# Binder variants against an acyl carrier protein

The target is an acyl carrier protein from Actinomycetes.

Target sequence: MIPARDELIAQLRTMYAQALEFPVEVVTADVDLEAELGLDSLQNTMVLALATDRWRLPSSLGAQEPPTPLTVEAVADRILRSS

Starting minibinder: PSMREIMEARRRHRLRKMIKTLTELLAKTQRRHAALRKEGPDAQDTISFIAALIALIAKFKRELAKV

Computed backbone of the complex, before any changes:
């Protein structure tokens, strides 16, 4: 049950904002989560595990190399492509 | 306390919080797997996710031990 792209992006923005402890307004869909917001690999891995559970994604999703740059849009598009 | 001590305490807090979140997710996933087994043998991806979560929690605990 994966939501449409706009809603998926909104939910991922919230998930990354919670992991980073930033207001969601800072986590725009195209911000470079690593370079601009300081997301580390452990935080990203946790968010992907939460997404896998929420949307019943393949368990292998978190094993893939993260997109470059790592943005909410890129994660959303990968999720949509893999389902 | 020094700036270094403050930064280390913040990192420990974040790691403990992430471990708690993943531990709760593991328990939820284990309950889901038990329900699937009662409904049929199609649980292989859930088993793989359980293994991945166990490995992640262990990795995060090792990182916590370094702080």
């Amino acid at each position: 049950m994966i939501p449409a792209r706009d809603e998926l992006i909104a939910q991922l923005r919230t998930m990354y904002a919670q992991a980073l402890e930033f207001p969601v307004e800072v986590v725009t869909a195209d911000v470079d989560l690593e370079a601009e917001l300081g997301l580390d690999s452990l935080q990203n891995t946790m968010v992907l595990a939460l997404a896998t559970d929420r949307w019943r994604l393949p368990s292998s999703l978190g094993a893939q190399e993260p997109p470059t740059p790592l943005t909410v849009e890129a994660v959303a598009d990968r999720i949509l492509r893999s389902s | 306390p020094s700036m270094r001590e403050i930064m280390e305490a913040r990192r420990r807090h974040r790691l403990r919080k992430m471990i708690k979140t993943l531990t709760e997710l593991l328990a939820k996933t284990q309950r889901r797997h038990a329900a699937l087994r009662k409904e049929g043998p199609d649980a292989q991806d859930t088993i793989s996710f359980i293994a991945a979560l166990i490995a992640l929690i262990a990795k995060f605990k090792r990182e916590l031990a370094k702080v």

All structures and binding outcomes here are computer predictions rather than measurements.

## Variant 1

Problem: Is there any binding benefit from the binder replacement K59→H?

Solution: None. It is a predicted liability. In the binder's second helix, K59 rests against target L42, whereas histidine only grazes it, perhaps because a rigid ring fits less well. The starting design remains the parent sequence, which changes only when a variant improves on it.

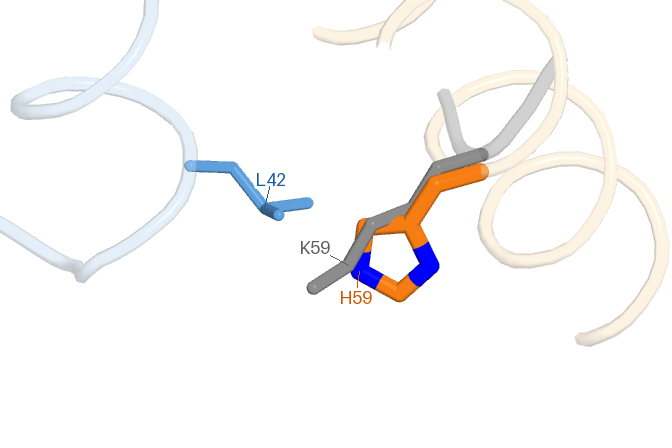
K59→H beside target L42, with the old side chain gray, the new one orange and the target blue. These views use one predicted model apiece and draw its polar contacts as dashes; only those that persist from model to model count as bonds in the text.

## Variant 2

Problem: Is L22→W + K28→N a help, a hindrance or neither?

Solution: A large predicted hindrance. In the parent's first helix, L22 meets target M46 and K28 forms a salt bridge with target D53. Tryptophan may be too bulky, and asparagine removes the charge, but the variant cannot be placed reliably, so its contacts are unknown.

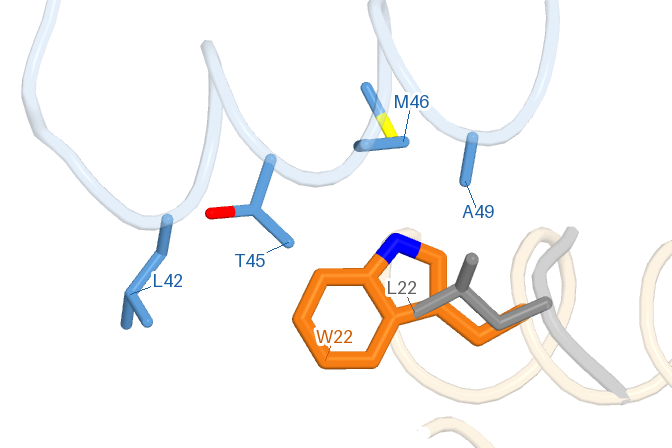
L22→W among target L42, T45, M46 and A49.

## Variant 3

Problem: Does F49→E + K59→M damage the interface?

Solution: Yes, predicted binding suffers greatly. F49, in the second helix, covers target A49, T52, D53 and S59, while glutamate retains only the last. M59 still meets target L42, so the likelier cause is trading a broad aromatic surface for a negative charge near target D53.

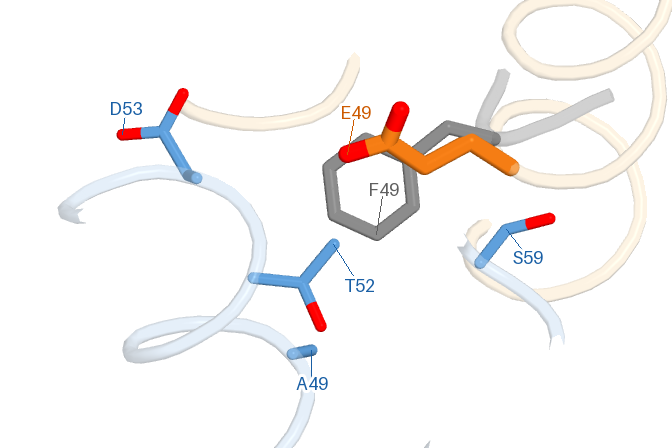
F49→E with target A49, T52, D53 and S59.

## Variant 4

Problem: Does R14→L + K59→A bring any binding benefit?

Solution: Yes, a predicted benefit. In the first helix, L14 lies against target E21, replacing a salt bridge. A59 keeps contact with target L42 despite its small size, and binder L56 gains target M46. The helices may settle more favorably, though neither replacement can be credited alone. Both enter the parent sequence.

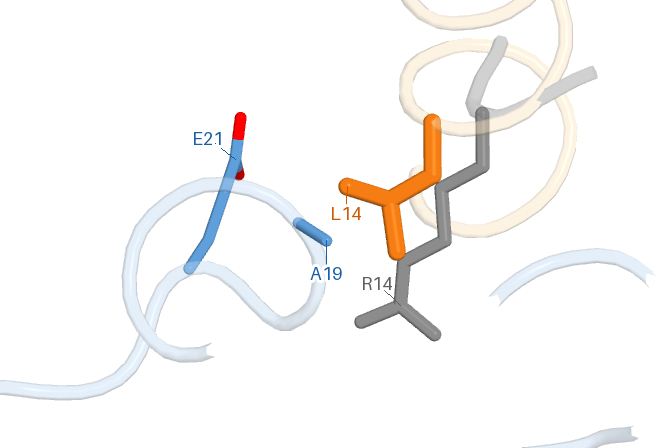
R14→L near target A19 and E21.

## Variant 5

Problem: What is the verdict on T21→Y + K28→Y: help, hindrance or neither?

Solution: A major hindrance to computed binding. In the parent's first helix, T21 brushes target L50 and K28 pairs with target D53. Two large rings may crowd this face, but the model finds no dependable arrangement in which to check that.

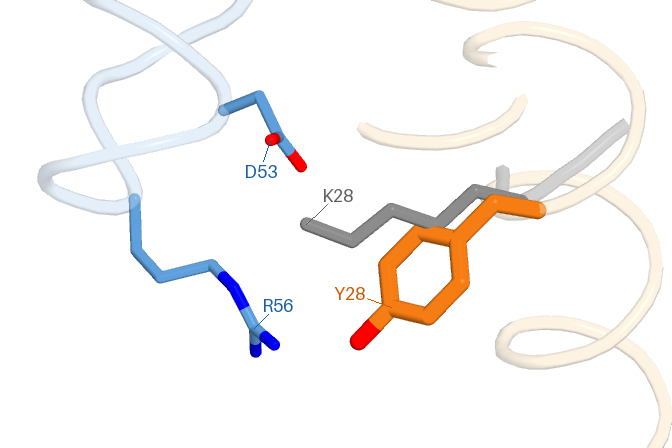
K28→Y near target D53 and R56, with the variant overlaid on the parent's pose.

## Variant 6

Problem: Does R10→N + M18→L harm the interface?

Solution: Yes, binding is expected to suffer. In the first helix, N10 loses arginine's salt bridge to target E21, while L18 keeps target M46 but loses target Q43. Either replacement could be responsible; asparagine is both shorter than arginine and uncharged.

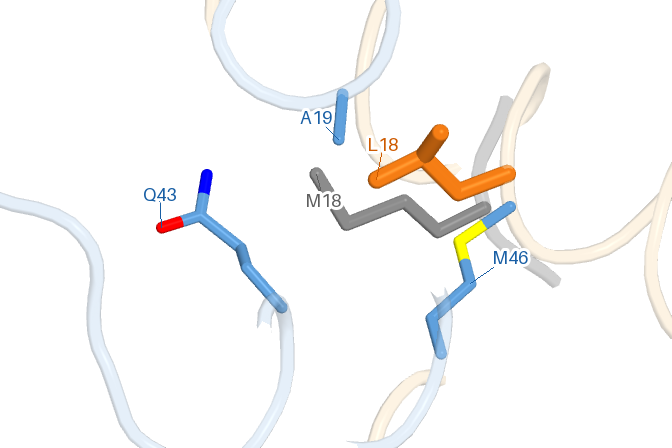
M18→L with target A19, Q43 and M46.

## Variant 7

Problem: Is there any binding benefit from R11→N?

Solution: No predicted benefit, and no harm. R11, in the first helix, only skims target D40, and asparagine makes no lasting contact, so apparently little is lost. The parent keeps R11.

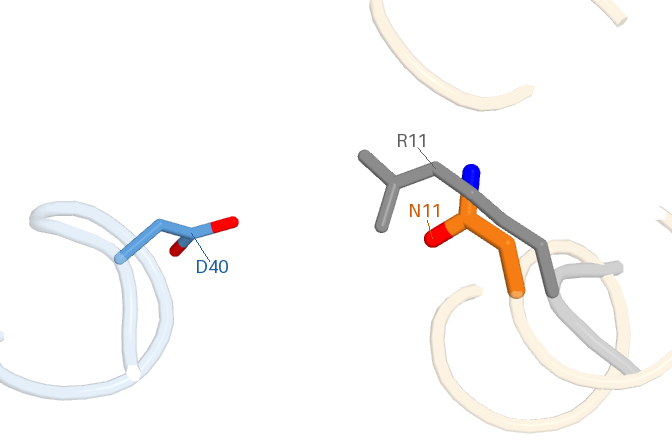
R11→N near target D40.

## Variant 8

Problem: Is E39→G + I54→K a help, a hindrance or neither?

Solution: A predicted help. Neither loop position 39 nor second-helix position 54 holds the target before or after, so contacts do not explain it. Glycine might ease the turn, or lysine might suit an exposed site. Both join the parent sequence.

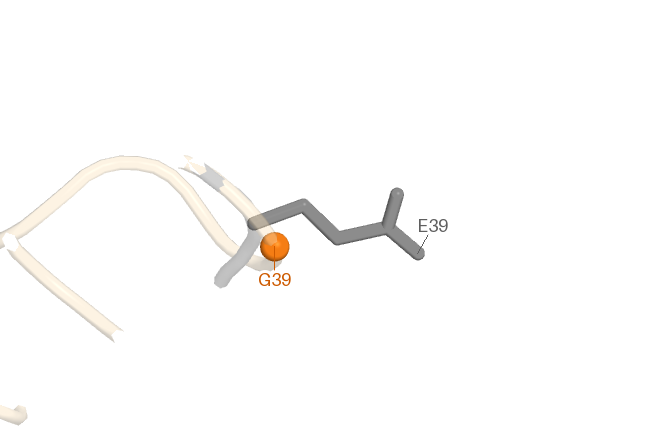
E39→G, with no target residue close enough to draw.

## Variant 9

Problem: Does H13→R damage the interface?

Solution: No, predicted binding holds. This first-helix position exchanges a hydrogen bond with target E21 for a salt bridge. Either polar partner seems adequate, and the parent keeps H13.

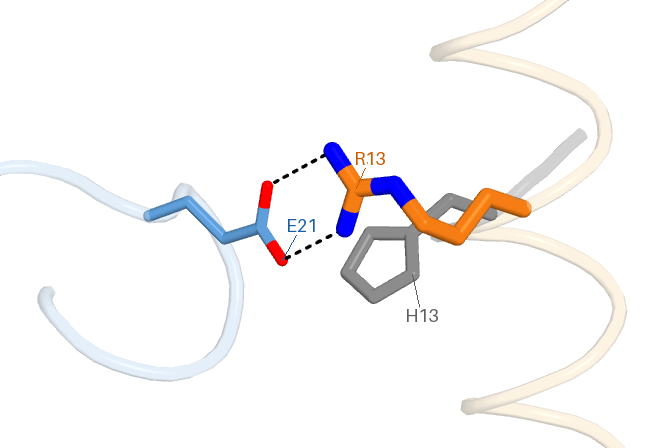
H13→R beside target E21.

## Variant 10

Problem: Does binding gain anything from R10→Y + L25→H?

Solution: Nothing. The pair is a predicted liability. Y10 loses arginine's hydrogen bond to the backbone of target L20. Along the same helix, L25 meets target A49 and D53, whereas the more polar histidine meets target L50. Binder K28 also loses its salt bridge, suggesting a disturbed fit.

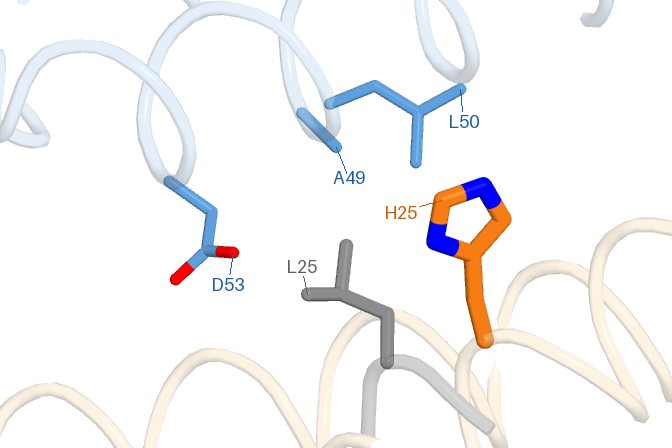
L25→H with target A49, L50 and D53.

## Variant 11

Problem: What is the verdict on F49→I + E63→R?

Solution: A hindrance to modelled binding. I49 keeps target S59 but loses target A49 and T52. Late in the second helix, R63 gains a salt bridge to target D40, yet binder R10, H13 and K17 lose polar links to target L20 and E21. The new pairing apparently cannot offset these losses.

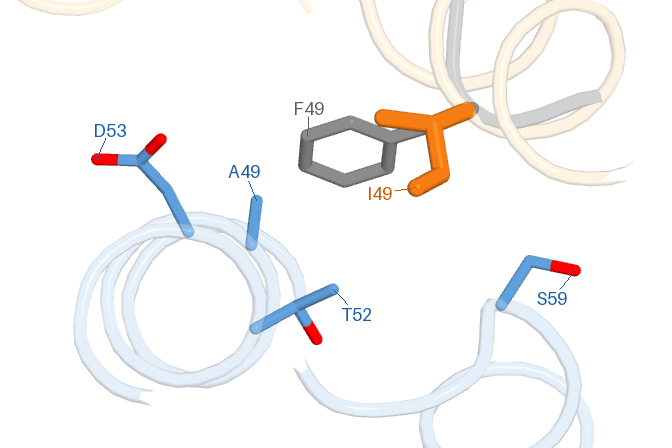
F49→I with target A49, T52, D53 and S59.

## Variant 12

Problem: Does M18→I + L56→F harm the interface?

Solution: Yes, predicted binding suffers badly. I18 adds contact with target L42, but in the second helix F56 keeps target T45 while losing target M46. Binder L14 and A59 also lose their packing. The branched isoleucine or the larger ring may shift how the helices sit.

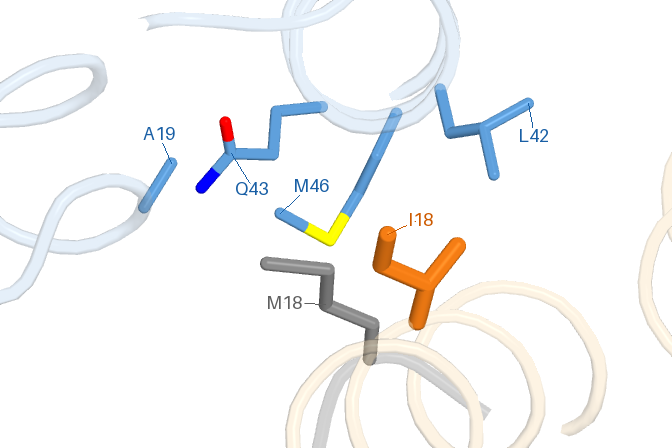
M18→I among target A19, L42, Q43 and M46.

## Variant 13

Problem: Is there any binding benefit from M18→E + K28→E?

Solution: Neither benefit nor harm is predicted. E18 stays against target M46 and hydrogen-bonds to target Q43, while E28 replaces the salt bridge to target D53 with a like charge. The effects may cancel, or both may be small. The parent is unchanged.

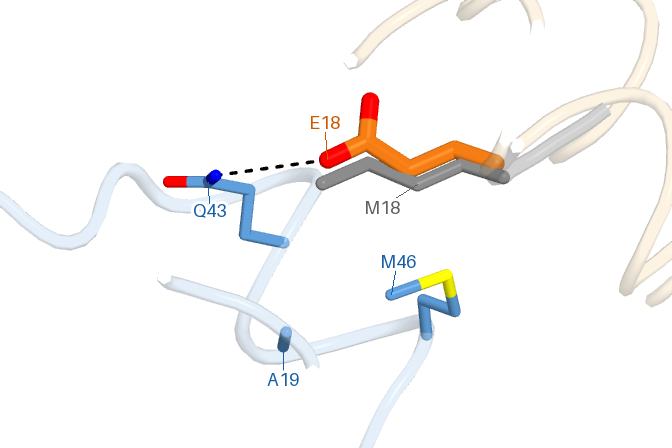
M18→E with target A19, Q43 and M46.

## Variant 14

Problem: Is L25→S + L56→I a help, a hindrance or neither?

Solution: A large predicted hindrance. S25 hydrogen-bonds to target D53 but gives up leucine's packing there and at target A49. I56 loses target M46, and binder D45 loses its hydrogen bonds to target S59. The new polar bond seems a poor substitute for the leucines' fit.

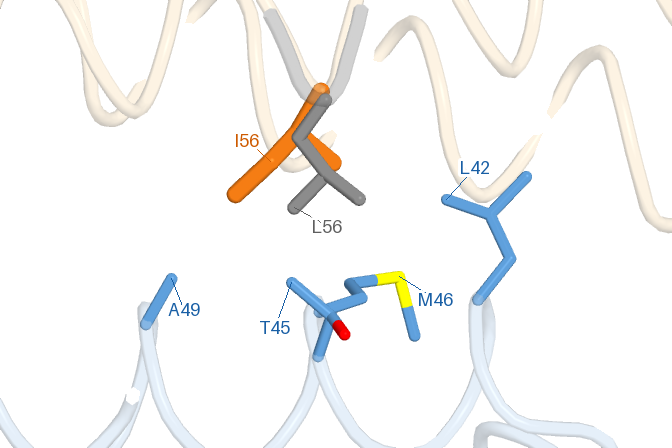
L56→I among target L42, T45, M46 and A49.

## Variant 15

Problem: Does L14→K + E63→Q damage the interface?

Solution: No, binding is expected to hold. K14 still meets target E21 and adds a hydrogen bond to the backbone of target A19, while Q63 sits more fully against target L42. Binder R10 and H13 lose hydrogen bonds, possibly balancing those gains. Neither replacement is kept.

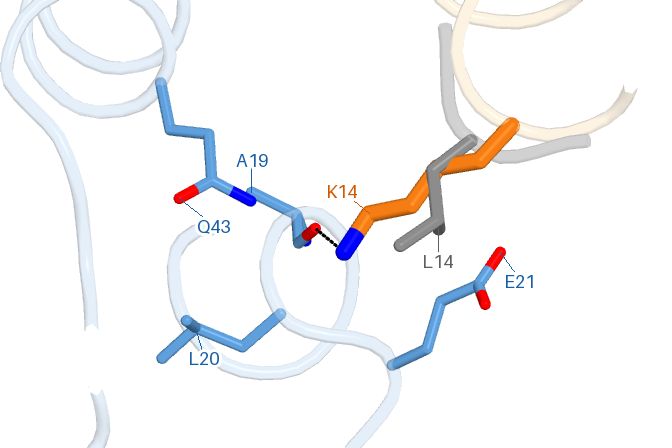
L14→K with target A19, L20, E21 and Q43.

## Variant 16

Problem: Does F49→H bring any binding benefit?

Solution: None. It is a predicted liability. Histidine retains target A49 and T52 but loses target S59. Phenylalanine's larger, less polar ring probably spans this patch better, and it stays in the parent.

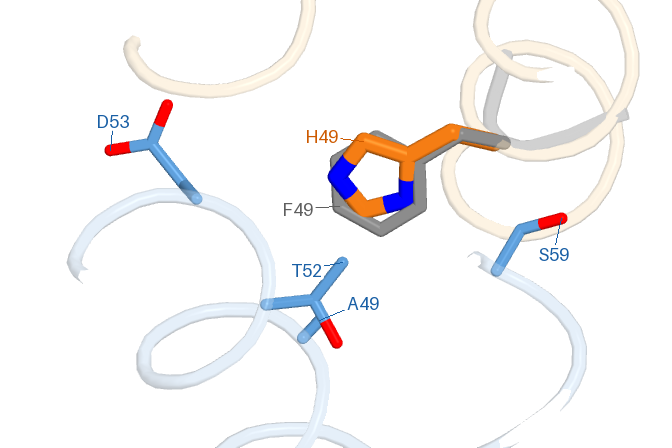
F49→H with target A49, T52, D53 and S59.

## Variant 17

Problem: What is the verdict on M18→G?

Solution: A predicted help. Methionine lies against target Q43 and M46, while glycine scarcely reaches the latter. However, binder R10 now settles against target F22, and binder H13 against target E21. Removing the side chain may let the first helix fit more closely, despite glycine's usual cost to helix stability. The replacement is kept.

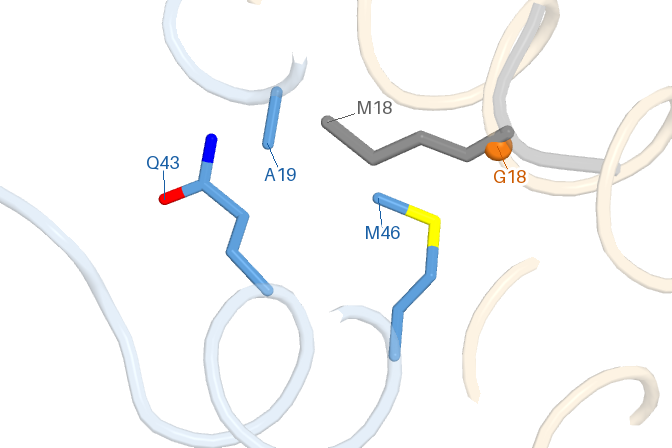
M18→G with target A19, Q43 and M46.

## What the target wants

The best design carries R14→L + M18→G + E39→G + I54→K + K59→A. Its predicted binding is far better than the start's, and its interface is modelled with confidence.

Final sequence: PSMREIMEARRRHLLRKGIKTLTELLAKTQRRHAALRKGGPDAQDTISFIAALKALIAAFKRELAKV

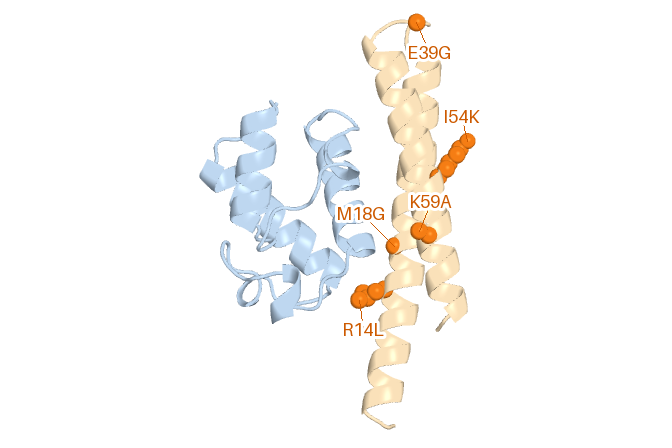
The final complex, with the target pale blue, the binder pale orange and side chains that differ from the start as orange spheres.

The predictions favor a nonpolar center, with binder L22, L25, F49, L56 and F60 against the target helix running through L42, M46 and A49. Phenylalanine at 49 has the most direct support; evidence for the leucines comes from paired replacements, and F60 is never varied.

Polar side chains surround this center. Binder R10, H13 and K17 engage the region around target E21, binder K28 and R32 pair with target D53, and binder D45 hydrogen-bonds to target S59. Individual salt bridges appear negotiable, and adding one does not guarantee a gain.

The predictions also favor glycine at binder position 18, L14 together with A59, and G39 together with K54 away from the interface. They disfavor histidine at 49 or 59 and, on the less certain evidence of pairs, large rings at 21, 22, 28 or 56, polar residues at 25, and the loss of R10.